Mutating a minibinder against C-lysozyme inhibitor

The target is C-lysozyme inhibitor from Alcaligenes.

Target sequence: MRISHSLCRLVLGSALLAPFLSNAQSSESVYLADLAKSNKQVAQQYQSLMQDVAKNASWVKDFGTASPGETVSLDGRDYQVFQGCKPHDCTSSSYVVLLDTQKQTISYGAFVENKESGPGLASSQIQWLGNPEFDQIRLMSPALF

Starting binder sequence: VEEEEEEEFDFEEYFRHNYERFMRLIESLKEKGLASPEQLEKLLEIIREGFRARGRFRRKFRQ

Predicted starting complex, target first:
């Protein structure tokens, strides 16, 4: 299938950005649920980060429908971004959490709720978890879309 | 068979589809005081790079 692209002069980086994702051969293809089984601190940090969200979105307690972590880097430090969504309803509710790979800590995340209408989202809400600063928000932001 | 033409991601259509989430992200940054012009440029850059990377390899929808 072909997709017409238009617009502007933004050809830059199409091919060059593929290397950014090449380290997504994944440092280990780790699922967050499996990491939480083998690392009690990660499990407890996730639970603490999500505790308010879990009051109304209990599905986050079991990590939802999820994919393996994706490695991202900023300023020479590596992080893993984990995503999950509401089982059987992925477009309406999802989360993102950010793991610092050296400390093996989860301190930041986002919880997203959407309402669909027609070809796009009628509304979207983002709840930031752990009070992230700009760099953590930036690292998580591609996963929000 | 040899349609290896590289398709470019349509940023305008994608942003139009995700407009509410994008605006919500910008507003949340403004509420945190993290929306200087330079910060917004850095944010847009990483989002565009993510769209281009994902647009080539992954579809968000089923086949």
């Amino acid at each position: 299938m072909r997709i017409s692209h238009s617009l502007c002069r933004l050809v830059l980086g199409s091919a060059l950005l593929a290397p950014f994702l090449s380290n997504a051969q994944s440092s280990e293809s780790v699922y967050l649920a499996d990491l939480a089984k083998s690392n009690k601190q990660v499990a407890q940090q996730y639970q603490s980060l999500m505790q308010d969200v879990a009051k109304n979105a209990s599905w986050v307690k079991d990590f939802g429908t999820a994919s393996p972590g994706e490695t991202v880097s900023l300023d020479g430090r590596d992080y893993q971004v984990f995503q999950g969504c509401k089982p059987h309803d992925c477009t309406s509710s999802s989360y993102v959490v950010l793991l610092d790979t050296q400390k093996q800590t989860i301190s930041y995340g986002a919880f997203v709720e959407n309402k669909e209408s027609g070809p796009g989202l009628a509304s979207s809400q983002i709840q930031w978890l752990g009070n992230p600063e700009f760099d953590q928000i930036r690292l998580m932001s591609p996963a929000l879309f | 068979v040899e349609e290896e033409e590289e398709e470019e991601f349509d940023f305008e259509e994608y942003f139009r589809h995700n407009y509410e989430r994008f605006m919500r992200l910008i507003e949340s940054l403004k509420e945190k005081g993290l929306a200087s012009p330079e910060q917004l440029e850095k944010l847009l850059e990483i989002i565009r790079e993510g769209f281009r990377a994902r647009g080539r390899f992954r579809r968000k929808f089923r086949q």

All structures and changes in binding described here are computed predictions, not laboratory measurements.

1. Is predicted binding to the target lower or higher after the binder mutation Q39->N? Result: Higher. Both amides, in the binder's helix 3, rest against target F134. With the shorter one the binder shifts: its L29 reaches F134 and its L43 meets target R138, although its K42 nears the like charge of R138 and its R24 leaves target Q125. The added packing may explain the gain. This variant becomes the working design.

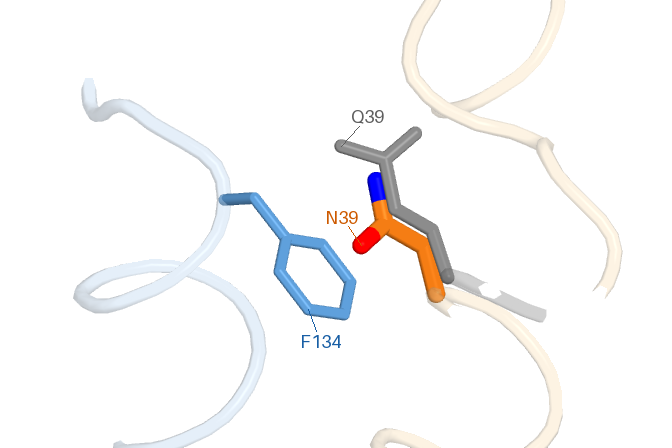
Q39->N beside target F134, with the old side chain in gray, the new one in orange and the target in blue. These views use one predicted model apiece and draw its polar contacts as dashes; a bond that most other predictions lack is treated as absent in the text.

2. Suppose N39->W, I46->V and K60->Y are introduced together. What happens to predicted binding? Result: It drops sharply. Beforehand, binder N39 touches target F134, binder I46 lies against target R138, L139 and P142, and the binder's loop residue K60 meets target F145. The variant cannot be placed reliably, so contacts do not reveal which mutation is responsible. None is kept.

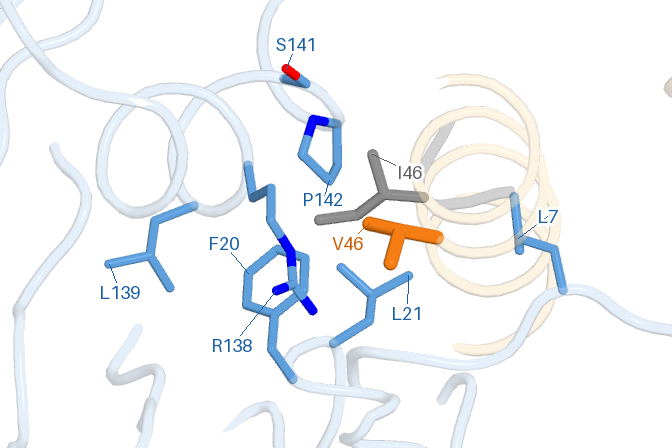
I46->V, with target residues including R138, L139, S141 and P142.

3. Does a variant with H17->N, E20->V and R21->I retain, exceed or fall short of the working design's predicted binding? Result: It exceeds it. In the binder's helix 2, position 17 has no stable contact before or after. V20 keeps the contact of E20 with target S123 and adds L121 and S124. I21 gives up the arginine's hydrogen bonds to target N114, S124 and the L144 backbone, and nestles against L121, L144 and F145. Nonpolar side chains plausibly suit this greasy patch, though no single mutation can be credited. All three are carried forward.

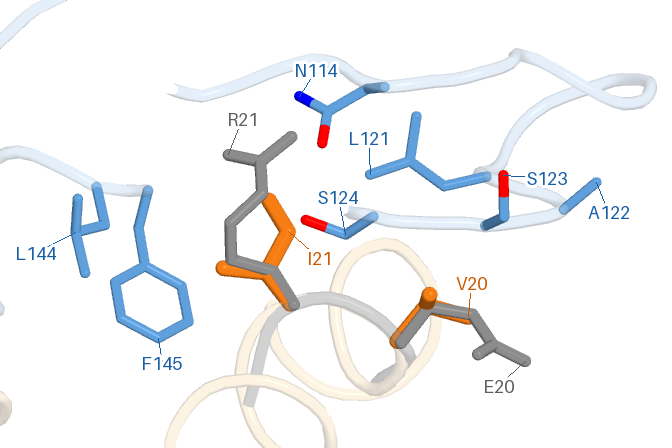
R21->I and E20->V, with target residues including L121, S123, S124, L144 and F145.

4. Is I46->V predicted to be a gain-of-affinity mutation? Result: No, modelled affinity is about the same. In the binder's helix 3, the smaller valine still touches target R138 but no longer reaches L139, which suggests that the L139 contact adds little. The working design keeps I46.

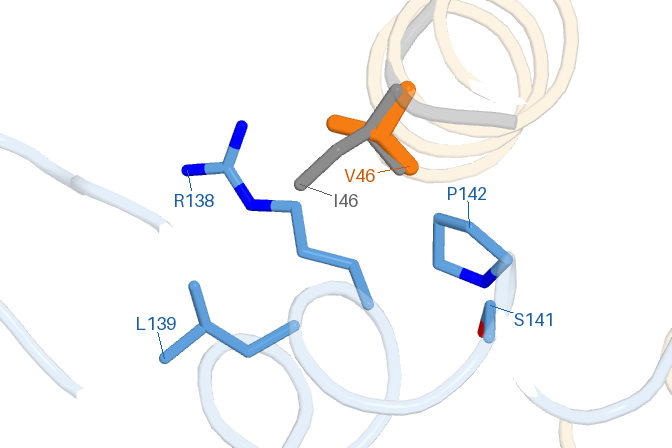
I46->V beside target R138, L139, S141 and P142.

5. Is the combination of V20->A, L29->E and L43->K expected to favor binding? Result: No, the prediction is strongly unfavorable. In the working design, V20 covers target L121, S123 and S124, while binder L29 meets target F134 and I137, and binder L43 meets target F134 and R138. The variant has no dependable placement. Putting charges against nonpolar side chains is a likely cause, although the mutations are not separated here. All are discarded.

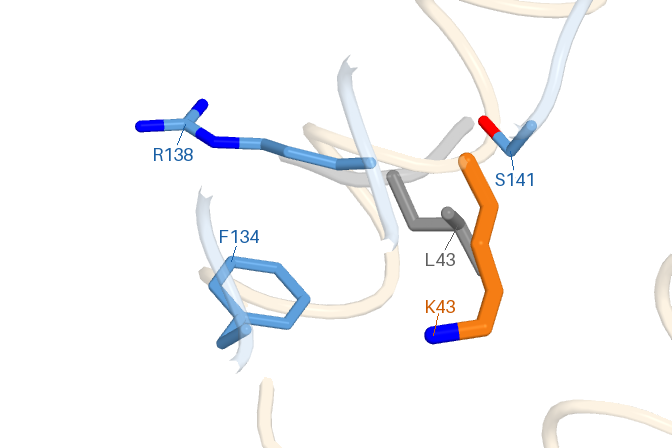
L43->K near target F134, R138 and S141, with the variant laid onto the earlier design's pose.

6. Would F22->V, L34->F and N39->V leave the binder binding any differently from the working design? Result: Yes, far more weakly in the prediction. Binder F22 originally leans on target F145, while the binder's loop residue L34 and nearby N39 both touch target F134. No trustworthy arrangement emerges afterward. Lost packing at F145 or a poorer fit around F134 could be responsible. The working design stands.

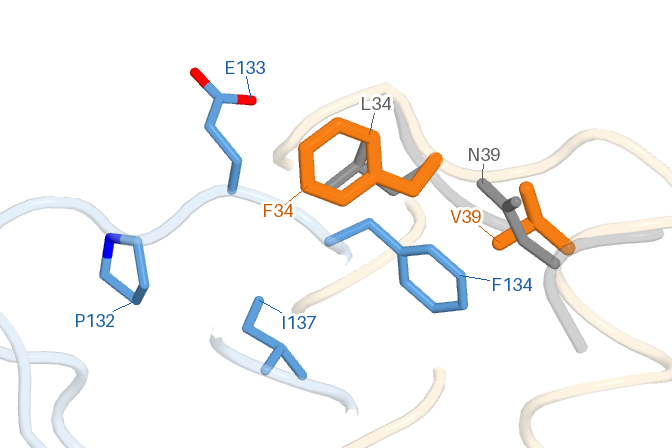
L34->F and N39->V beside target P132, E133, F134 and I137.

7. Is computed binding lower or higher after N17->L, N39->A and R56->K? Result: Lower. Unlike N17, binder L17 settles against target P119 and G120 and forms a backbone hydrogen bond with L121. Binder A39 still touches target F134, and binder position 56 has no lasting contact either way. The binder shifts, and its R24 trades packing with target Q125 for a hydrogen bond to the S124 backbone. These contacts do not explain the decline. The mutations are dropped.

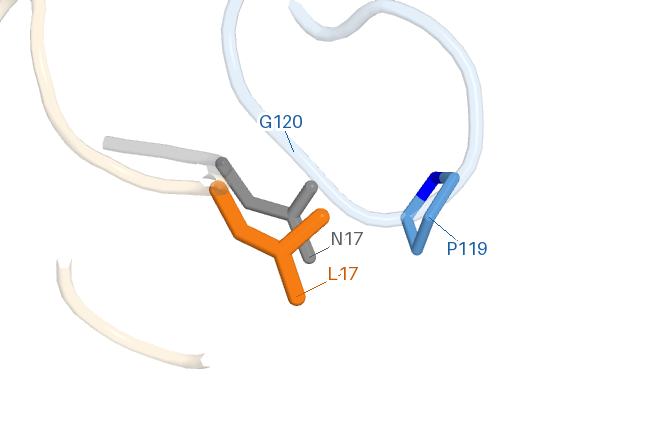
N17->L near target P119 and G120, with the old binder laid onto the new pose.

8. If L29->K is introduced, what happens to predicted binding? Result: It decreases greatly. L29, in the binder's helix 2, sits against target F134 and I137, and with lysine there the binder finds no reliable position. This patch probably cannot accommodate a charge, a reading that also fits the glutamate in round 5. L29 stays.

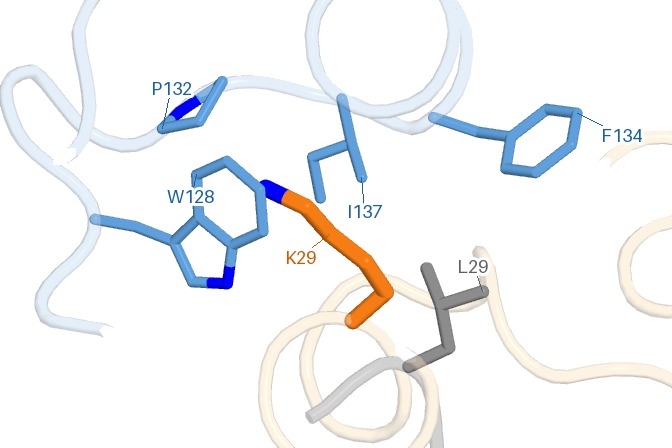
L29->K near target W128, P132, F134 and I137, with the variant laid onto the earlier design's pose.

9. With L25->K, N39->Q and I47->V, does the binder retain, exceed or fall short of the working design's modelled binding? Result: It falls far short. Before the change, binder L25 lies among target W128, L144 and F145, binder N39 touches target F134, and binder I47 meets target S141 and F145. The new complex is too uncertain to read. A lysine among those hydrophobic residues is the likeliest culprit, but it is not tested alone. Nothing is carried forward.

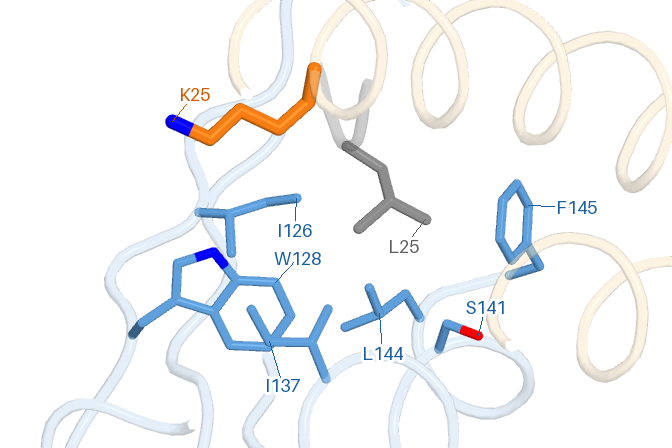
L25->K near target I126, W128, L144 and F145, with the variant laid onto the earlier design's pose.

10. Does F22->L bring a gain in predicted affinity? Result: No, it is essentially unchanged. The binder shifts, but leucine at this helix 2 position contacts target F145 as phenylalanine does. An aromatic ring therefore seems unnecessary here when another sizeable nonpolar group takes its place. The working design keeps F22.

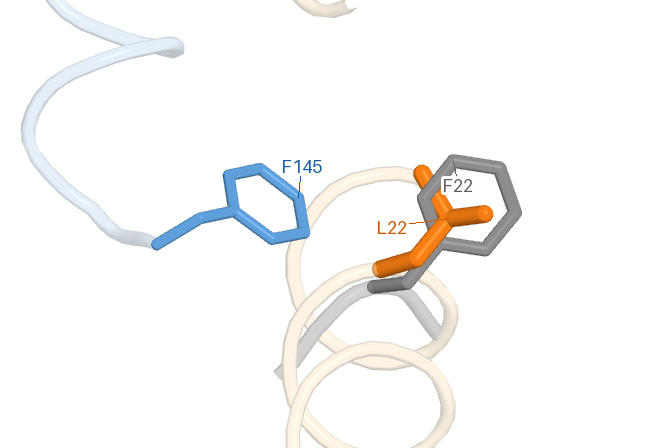
F22->L beside target F145.

11. Are L25->M, L34->I and N39->I together favorable for predicted binding? Result: No, they are highly unfavorable. Binder L25 starts out against target W128, L144 and F145, with binder L34 and N39 against target F134. All the replacements are nonpolar, yet the variant cannot be positioned with confidence. Shape may matter, since isoleucine branches close to the backbone, but the cause is unresolved. The working design is unchanged.

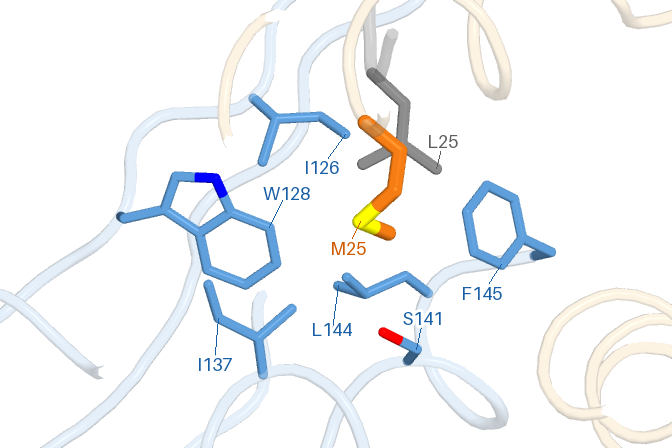
L25->M, with target residues including I126, W128, L144 and F145.

12. Would L25->M, S28->Y and I47->W make the binder hold the target any differently? Result: Yes, it is predicted to bind more weakly. Binder M25 keeps the leucine's partners and adds target S141. Binder Y28 exchanges the serine's hydrogen bond to target W128 for one to the P132 backbone, and lies against W128, P132 and I137. Binder W47 retains target S141 and F145, adding P142 and a hydrogen bond to S141. Meanwhile binder R24, L29 and K32 lose touch with target Q125, F134 and W128, respectively, so the extra bulk may disturb useful packing elsewhere. These mutations are set aside.

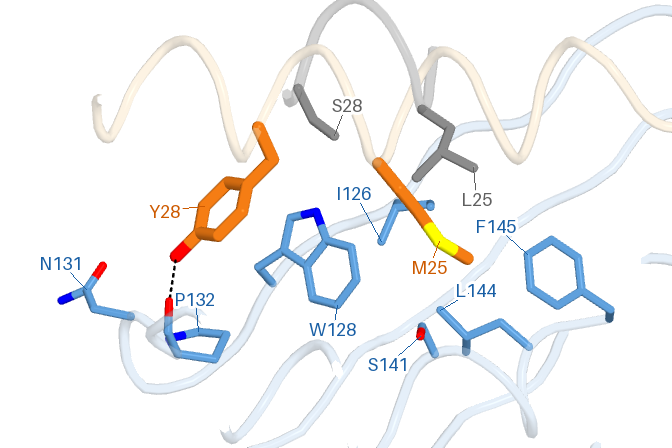
L25->M and S28->Y, with target residues including W128, P132, S141, L144 and F145.

13. Is predicted binding lower or higher after F51->Q? Result: Neither; it is essentially the same. F51, in the binder's helix 3, rests on target F145, whereas glutamine, in a shifted pose, hydrogen-bonds to the backbone of target P142. One interaction may offset the other. F51 is retained.

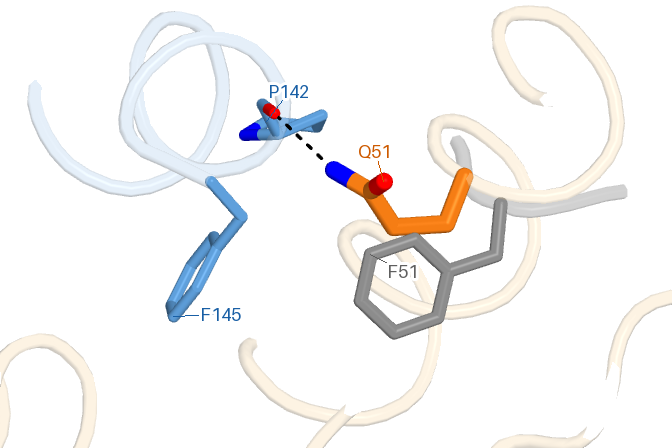
F51->Q near target P142 and F145, with the old binder laid onto the new pose.

14. Suppose the binder receives L25->F, F51->M and R54->A. What happens to computed binding? Result: It falls steeply. Binder F25 adds target I126, I137 and S141 to the leucine's contacts, but binder I21 loses target L144 and binder L29 loses target F134. Binder M51 lets go of target F145. Binder A54 only grazes target P142, lacking the arginine's hydrogen bond to that backbone and its salt bridge with target E70. The combined losses probably outweigh the new packing. None of the mutations is adopted.

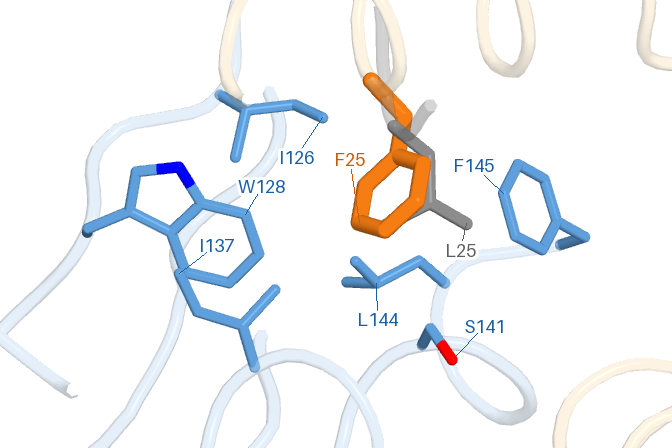
L25->F among target I126, W128, I137, S141, L144 and F145.

15. Do E13->Q, N18->A and K42->A amount to a gain in affinity? Result: Yes, predicted affinity improves. In the binder's helix 3, K42 touches target F134 and R138, placing two positive charges close together; A42 keeps only the F134 contact. Binder A18 meets target F145 as N18 does, and binder Q13 brushes target P119, G120 and L121, where E13 has no stable contact. As the pose shifts, binder N17 gains a hydrogen bond to the target's L121 backbone. Relief of charge repulsion is a plausible explanation, though it is not isolated. All three mutations join the working design.

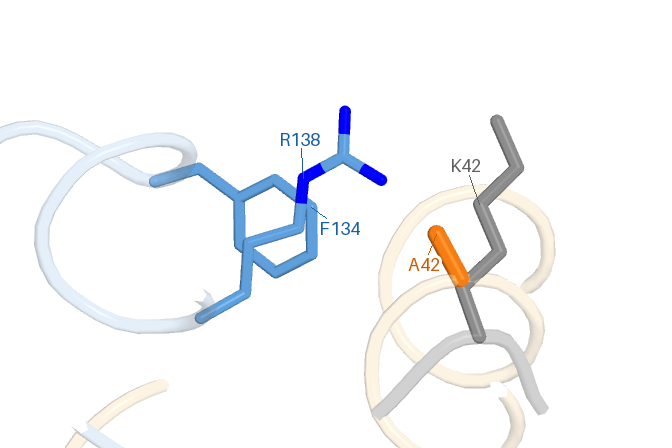
K42->A near target F134 and R138, with the old binder laid onto the new pose.

16. Is the set L43->I, I46->V and I47->H favorable for modelled binding? Result: No, it is unfavorable. In the binder's helix 3, I43 keeps target F134 and R138, V46 keeps target R138 while swapping L139 for P142, and H47 keeps target S141 and F145. The binder shifts, however, and its L25 and F51 part from target L144 and F145, respectively. That lost hydrophobic packing may account for the decline. The mutations are not kept.

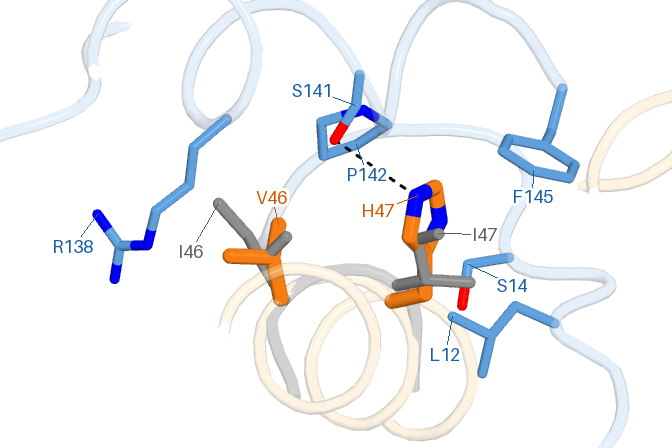
I46->V and I47->H near target R138, S141, P142 and F145, with the old binder laid onto the new pose.

The best design combines rounds 1, 3 and 15, carrying E13->Q, H17->N, N18->A, E20->V, R21->I, Q39->N and K42->A. It is predicted to bind far better than the starting binder, with a confidently modelled interface.

Final binder sequence: VEEEEEEEFDFEQYFRNAYVIFMRLIESLKEKGLASPENLEALLEIIREGFRARGRFRRKFRQ

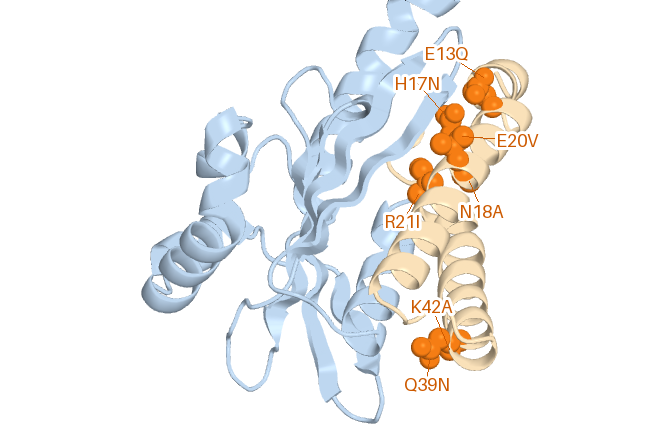
The whole final complex, with the target in pale blue, the binder in pale orange and side chains that differ from the start as orange spheres.

The predictions favor a binder whose helices 2 and 3 present a closely fitted nonpolar face. Binder V20 and I21 cover target L121; binder I21, F22, L25, I47 and F51 gather around target F145; and binder L29, L34 and L43 meet target F134. Leucine at binder position 29 has the most direct support, while leucine at 22, valine at 46 and glutamine at 51 are each tolerated alone.

Around this face, the favored binder has asparagine at 39, a small uncharged residue at 42, and hydrogen bonds from its N17, S28, K32 and R54 to target L121, W128, N131 and P142, respectively. The predictions argue against lysine at binder position 29. Less directly, because the mutations come in groups, they also disfavor a negative charge there, positive charge beside target R138, and replacement of binder L25, L34, L43 or I47. Larger side chains are best avoided where their new contacts come at the cost of existing hydrophobic packing.